Researcher: The target is a DUF551 domain-containing protein from Pasteurellaceae, or possibly one domain of it: MTLMEAEKHLVERMQIKKNNNWISVKDSLPEINPIYEFFEKTGDCLLYGLEEQDDIPHQFIGYMIRGNRFYSENGECYKVTHWQRLPKPPIK

The starting binder is a nanobody, numbered sequentially along its chain: QVQLVESGGGLVQAGGSLRLSCAASGSIIGPSFTGWYRQAPGKQRELVAAIAPDGLIKYADSVKGRFTLSRDNAKNTVYLQMNSLKPEDTAVYYCNVLGLREYWGQGTQVTVSS

Predicted starting complex, target first:
């Protein structure tokens, strides 16, 4: 990794932190979880957007499958604009 | 609260057919990964077939061409048609639904005699 690449990554992390740790789906997508590789499914993420067309934008738990399609407990989401990783489990 | 009920297992001679059914108590089949696992005595549970929320179906290599997975969203039910059964297919078959939560059925025994 070059110094220029390292600087770019630092600036990007600072911008994410300023935006309450939200990552735009236009910039980056969640990764397929190796446990779910057969299904081409990510792990659970915190998502931001519209579960249904008539919703007010809100946050909810969901995941992504192949084709960049996001799902919540209620089915395929209408429009997801941002995501972030869920915190790791607490240490005892 | 979701419950899964399997049916359709039994004893069949090699070369025969069985159709397994899994009925969900809620409307979760369509928006979830849904499928069947099996576990033979002394072996680990293995994936047999699954259908993704978008309708893509995948099969284990050992059952391709012989088993067909389908779903009926109106009935909240998924089916496994098992043709050309072999003694190696003998196992307890479990229905599985995977979304944000994972649900398992109680299992149904399939026994294929030679």
């Amino acid at each position: 990794m070059t110094l220029m690449e390292a600087e770019k990554h630092l600036v990007e992390r600072m911008q994410i932190k300023k935006n309450n740790n939200w990552i735009s789906v236009k910039d980056s997508l969640p990764e397929i979880n190796p446990i779910y590789e057969f299904f081409e499914k990510t792990g659970d993420c915190l998502l931001y957007g519209l579960e249904e067309q008539d919703d007010i934008p809100h946050q909810f738990i969901g995941y992504m499958i192949r084709g960049n399609r996001f799902y919540s407990e209620n089915g395929e989401c209408y429009k997801v604009t941002h995501w972030q990783r869920l915190p790791k489990p607490p240490i005892k | 609260q979701v419950q899964l009920v399997e049916s359709g297992g039994g004893l069949v001679q090699a070369g025969g057919s069985l159709r397994l059914s899994c009925a969900a108590s809620g409307s979760i089949i369509g928006p979830s990964f849904t499928g069947w696992y099996r576990q033979a005595p002394g072996k680990q549970r293995e994936l047999v077939a699954a259908i993704a929320p978008d309708g893509l179906i995948k099969y284990a290599d050992s059952v391709k061409g012989r088993f067909t997975l389908s779903r009926d969203n109106a009935k909240n039910t998924v089916y496994l048609q098992m043709n050309s059964l072999k003694p190696e297919d003998t196992a307890v078959y479990y229905c599985n639904v995977l979304g944000l939560r994972e649900y398992w059925g109680q299992g149904t025994q399939v026994t294929v005699s030679s």

What is the site like?

Modeller: The target presents helical F38 and F39, strand residues including Y63, I65, R66, R69 and Y71, and loops bearing Y36, K41 and E73 to G75. The nanobody meets it mostly with hydrophobic side chains, supplemented by salt bridges. All structures and outcomes here are computer predictions, not measurements.

Researcher: What does the first round's substitution, L56V in CDR2, do?

Modeller: It is predicted to be tolerated, with essentially no change. Valine rests against the target's R66 just as leucine does, so a shorter aliphatic side chain seems sufficient for that contact. The starting design remains the running best.

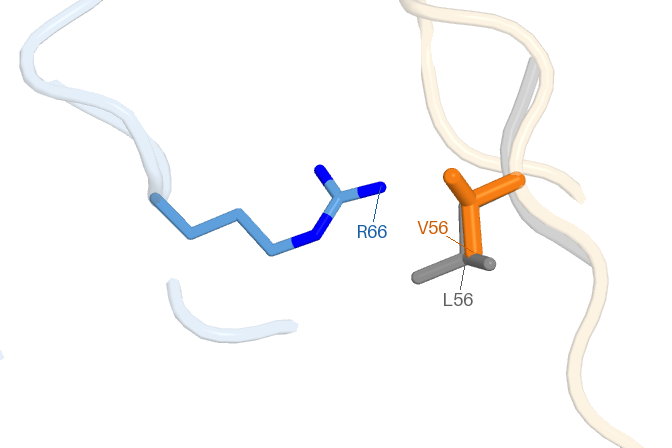
L56V beside target R66, with the old side chain gray, the new one orange and target residues blue. In every panel, a dashed line is a polar contact in that particular model; a bond that most other predictions lack is treated as absent in the text.

Researcher: And F33I/P53L, in CDR1 and CDR2?

Modeller: That design is expected to be a far weaker binder. F33 lies against the target's F39, K41 and I65, and P53 against its Y71. With both replaced, the nanobody cannot be placed reliably. Losing the aromatic ring, the rigid proline or both could be responsible.

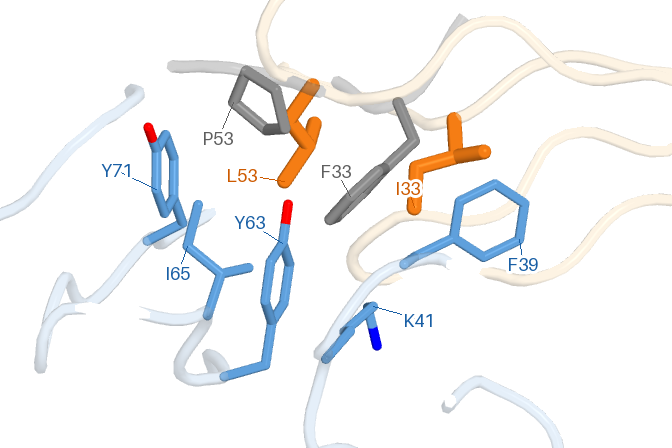
F33I/P53L with target F39, K41, Y63, I65 and Y71.

Researcher: What about L98F in CDR3?

Modeller: It is predicted to boost binding and becomes the running best. Leucine touches the target's Y36 and F39; phenylalanine keeps only Y36, plausibly a good partner for another ring. Elsewhere, binder F33 reaches Y63, A52 reaches F39 and L56 reaches F38. Framework L47 leaves F38, and K58 gives up its hydrogen bond there and its salt bridge to target E40. The benefit may come from this wider resettling.

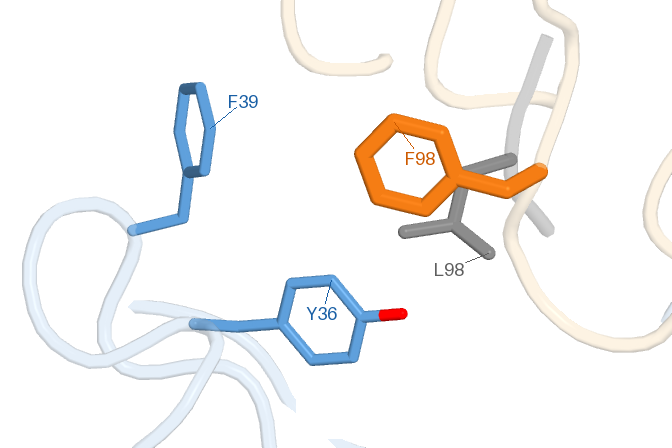
L98F with target Y36 and F39.

Researcher: How does P53K/F98L fare?

Modeller: It is predicted to be severely damaging, and no dependable binding arrangement emerges. F98L removes the ring beside target Y36, but merely restores the starting leucine, which supports a complex. That points to P53K, where a long, charged side chain replaces the compact ring against target Y71.

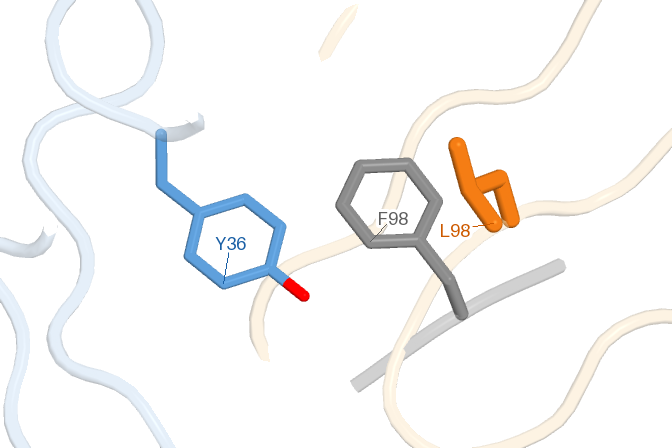
F98L, one of this round's substitutions, with target Y36.

Researcher: What happens with P31I/G99S, in CDR1 and CDR3?

Modeller: The pair is predicted to be advantageous and joins L98F in the running best. P31 only grazes the target, whereas isoleucine settles against N74 and G75. Serine trades G99's backbone hydrogen bond to target K41 for contact with Y63. Binder F98 now touches K41, L100 leaves S72, and D54 leans on R66 while losing its salt bridge to R69. Closer packing may explain the gain, but neither substitution can be credited alone.

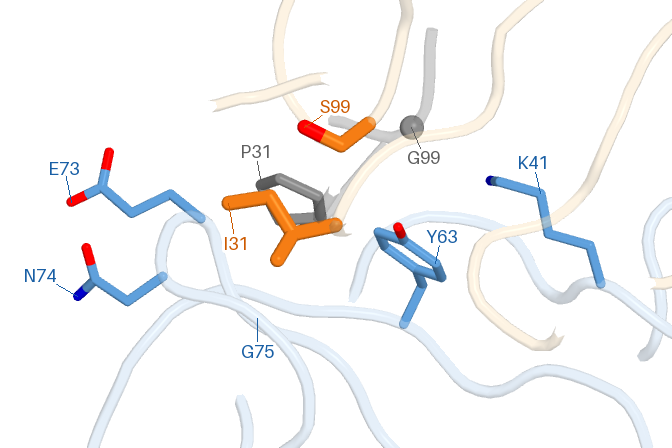
P31I/G99S with target K41, Y63, E73, N74 and G75.

Researcher: Next is A50D/S99F, in CDR2 and CDR3.

Modeller: Together they are predicted to diminish binding sharply. Aspartate still meets the target's F39, but puts a charge against a ring where alanine offers a methyl group. F99 extends beyond Y63 to S72 and E73, while binder I31 loses N74 and L100 loses G62. Burying a charge, crowding the neighbours or both may be costly.

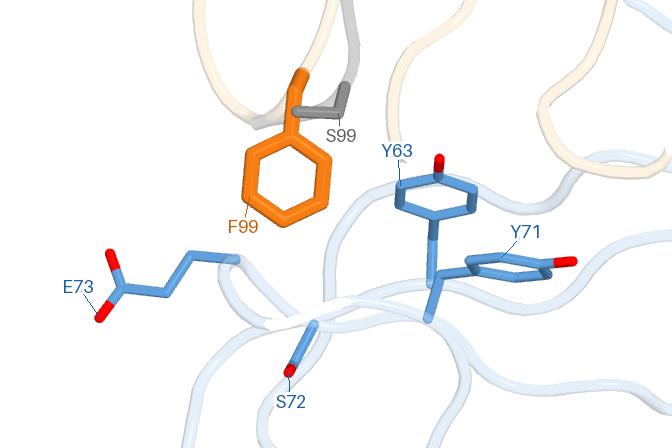
S99F, one of this round's substitutions, with target Y63, Y71, S72 and E73.

Researcher: What does L56Y do?

Modeller: It is expected to give a weaker binder. In the running best, L56 spans the target's F38, F39 and R66; tyrosine retains only R66. Binder A52 and K58 also lose F39, suggesting that the larger side chain eases CDR2 away from that helix.

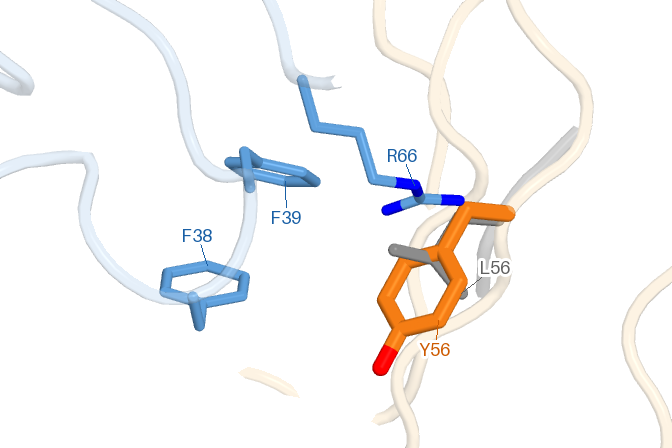
L56Y with target F38, F39 and R66.

Researcher: And F33S/F98H?

Modeller: This combination is predicted to be highly damaging. By now F33 contacts the target's F39, K41, Y63 and I65, and serine keeps just F39. Histidine only brushes Y36 and K41, which F98 rests against. Both positions become smaller and more polar, probably sacrificing buried surface, though their shares cannot be separated.

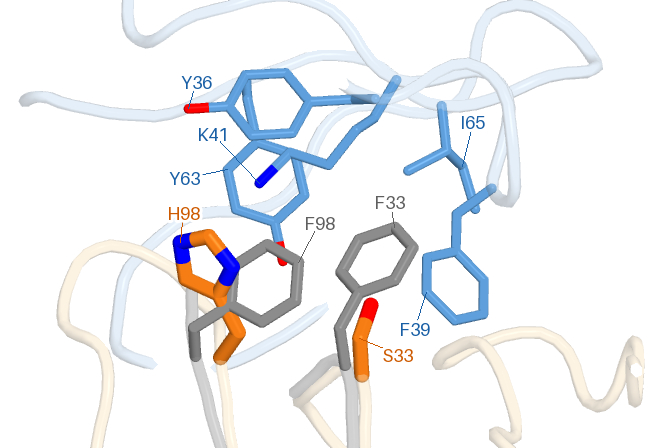
F33S/F98H with target Y36, F39, K41, Y63 and I65.

Researcher: How about L56F?

Modeller: It is predicted to diminish binding. Like tyrosine, phenylalanine keeps the target's R66 but loses F38 and F39. Binder K58 regains its hydrogen bond to the F38 backbone without making up the difference. Since both rings behave alike, their bulk or shape is a likelier problem than tyrosine's hydroxyl.

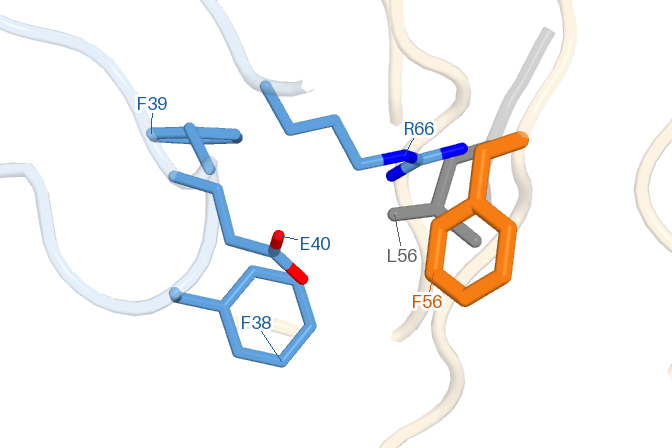
L56F with target F38, F39, E40 and R66.

Researcher: What is the outcome for F98Y?

Modeller: The substitution is predicted to be tolerated, performing about the same. Tyrosine preserves the contacts with target Y36 and K41, so there seems to be room for a hydroxyl but no clear reward. The running best keeps F98.

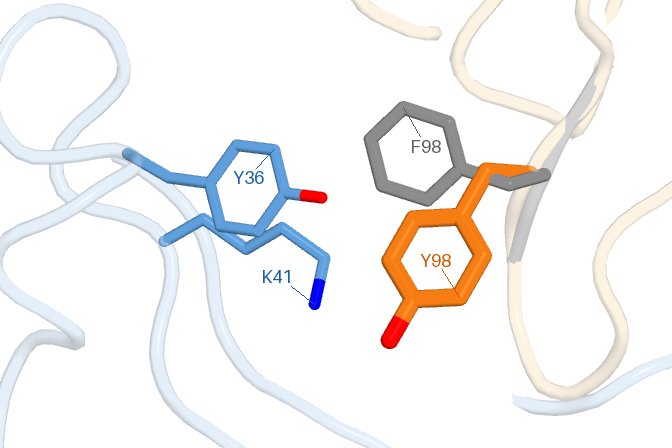
F98Y with target Y36 and K41.

Researcher: And F33Y?

Modeller: Here the nanobody is expected to be a much weaker binder. Tyrosine keeps the target's F39, K41 and I65 and adds a hydrogen bond to the F39 backbone. However, it loses Y63, and binder L56 comes away from F38 and F39. The fit around position 33 appears so exact that even a hydroxyl disturbs it.

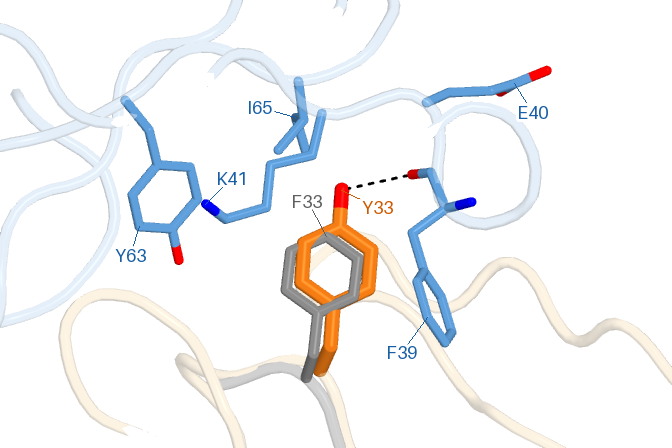
F33Y with target F39, E40, K41, Y63 and I65.

Researcher: What comes of P53L/S99Y?

Modeller: They are predicted to diminish binding drastically. Larger side chains replace the proline against target Y71 and the serine against target Y63. Crowding is conceivable at either, but without a trustworthy model of the complex, the new contacts are unknown.

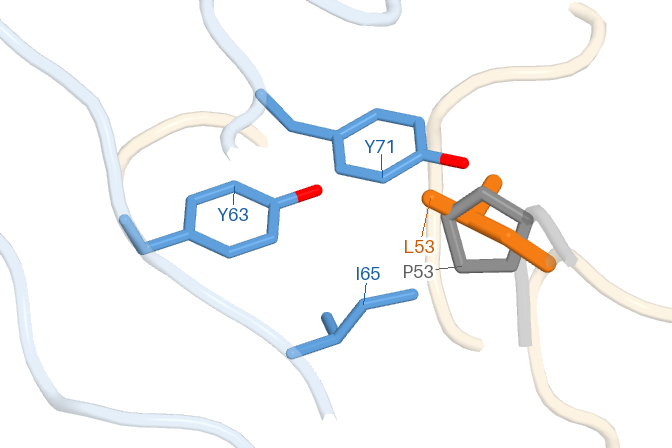
P53L, one of this round's substitutions, with target Y63, I65 and Y71.

Researcher: How does F33L/P53R compare?

Modeller: A far weaker binder is expected, again with no reliable placement. Leucine is hydrophobic but lacks the flat ring that fits among the target's F39, K41, Y63 and I65. Arginine brings length and charge to the spot beside Y71. Either could unsettle the interface.

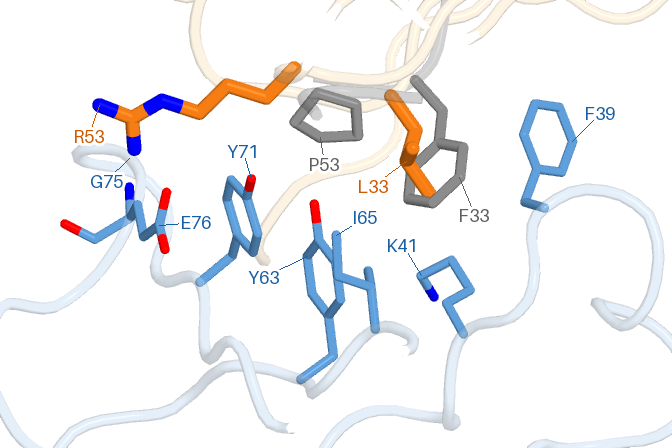
F33L/P53R with target F39, K41, Y63, I65 and Y71.

Researcher: What about P53E on its own?

Modeller: It is predicted to be severely damaging, enough by itself to leave no convincing complex. Designs with leucine, lysine or arginine here also fare badly, so the sign of the charge is unlikely to be the issue. Proline probably supplies both a compact surface for target Y71 and a backbone constraint that shapes CDR2.

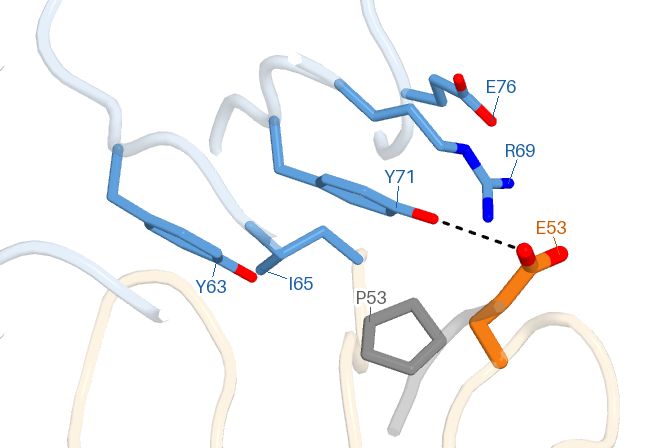
P53E with target Y63, I65, R69, Y71 and E76.

Researcher: What does I31V/A52V do, in CDR1 and CDR2?

Modeller: It is predicted to diminish binding greatly. V31 keeps isoleucine's contacts with the target's N74 and G75. V52, though larger than alanine, scarcely reaches F39, and binder L56 loses F38 and F39. This suggests that branching at 52 displaces CDR2, although I31V may contribute.

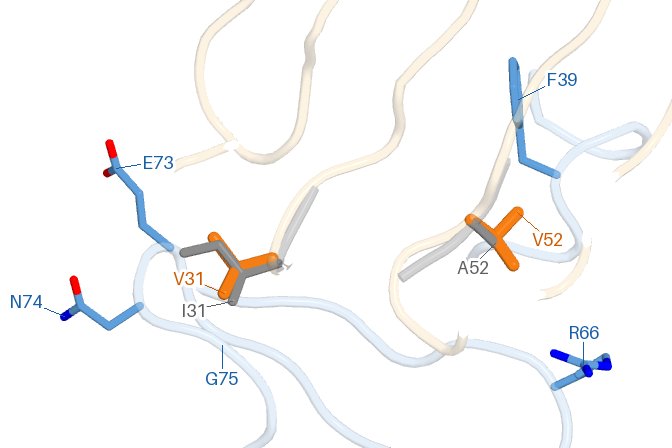
I31V/A52V with target F39, R66, E73, N74 and G75.

Researcher: And I31H/A52W?

Modeller: That pair is predicted to be very damaging. Histidine keeps the target's N74 and G75 and hydrogen-bonds to the E73 backbone. Tryptophan covers F38 as well as F39 and hydrogen-bonds to the F39 backbone. These gains do not explain the result. Binder D54 loses its packing against I65 and R66, and L56 leaves F38, so bulk at 52 may again be displacing its neighbours.

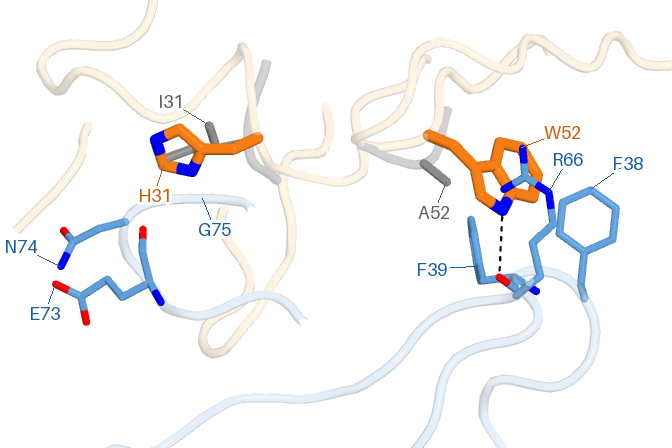
I31H/A52W with target F38, F39, R66, E73, N74 and G75.

Researcher: What happens with F33H/S99F?

Modeller: The design is expected to be a much weaker binder, and its position on the target is unresolved. Histidine offers a smaller, more polar ring to the target's F39, K41, Y63 and I65, while phenylalanine adds bulk beside Y63. Their effects cannot be disentangled.

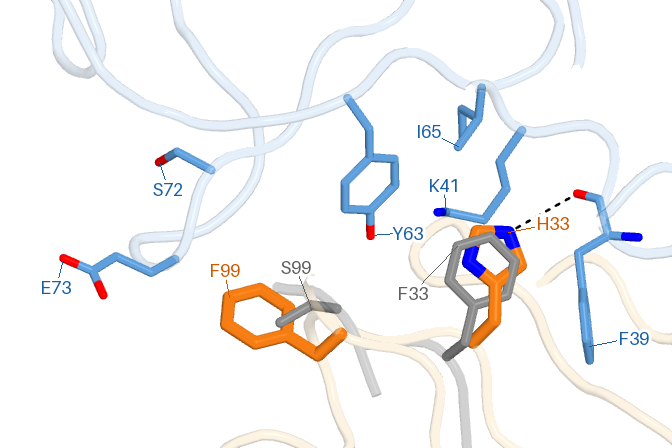
F33H/S99F with target F39, K41, Y63, I65, S72 and E73.

Researcher: Which design is best overall?

Modeller: The one carrying P31I/L98F/G99S, which has a confidently modelled interface and is expected to be a far stronger binder than the start: QVQLVESGGGLVQAGGSLRLSCAASGSIIGISFTGWYRQAPGKQRELVAAIAPDGLIKYADSVKGRFTLSRDNAKNTVYLQMNSLKPEDTAVYYCNVFSLREYWGQGTQVTVSS

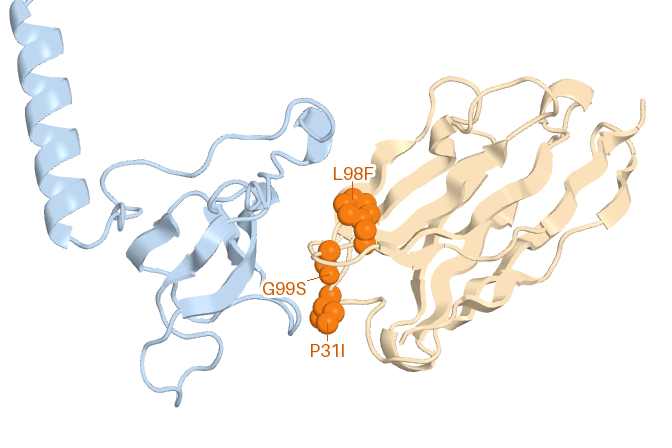
The final complex, with the target pale blue, the binder pale orange and side chains that differ from the start as orange spheres.

Researcher: So what does this target want from a binder?

Modeller: The predictions favor close, largely hydrophobic packing. Binder F33 sits among the target's F39, K41, Y63 and I65, and P53 meets Y71. Every design replacing either fares much worse, including the single substitutions F33Y and P53E. Position 98 suits phenylalanine or tyrosine against target Y36 and K41.

Around these, the predictions favor isoleucine at 31 against target N74 and G75, together with serine at 99 against Y63. They favor alanines at 50 and 52 beside F39, though the evidence comes from paired substitutions. Leucine at 56 spans F38, F39 and R66; valine is tolerated in the starting design, where that position touches only R66. Binder D54 keeps a salt bridge to R66, K58 rests on F38 and F39, and L100 lies across D44, I61, G62, Y63 and E73, but none of these is varied.

The things to avoid are aromatic rings at 56 and, more tentatively, bulk at 52 or 99 and charge at 50. Extra polar contacts are no guarantee: new hydrogen bonds and a restored salt bridge from binder D54 to target R69 repeatedly appear in designs predicted to bind more weakly.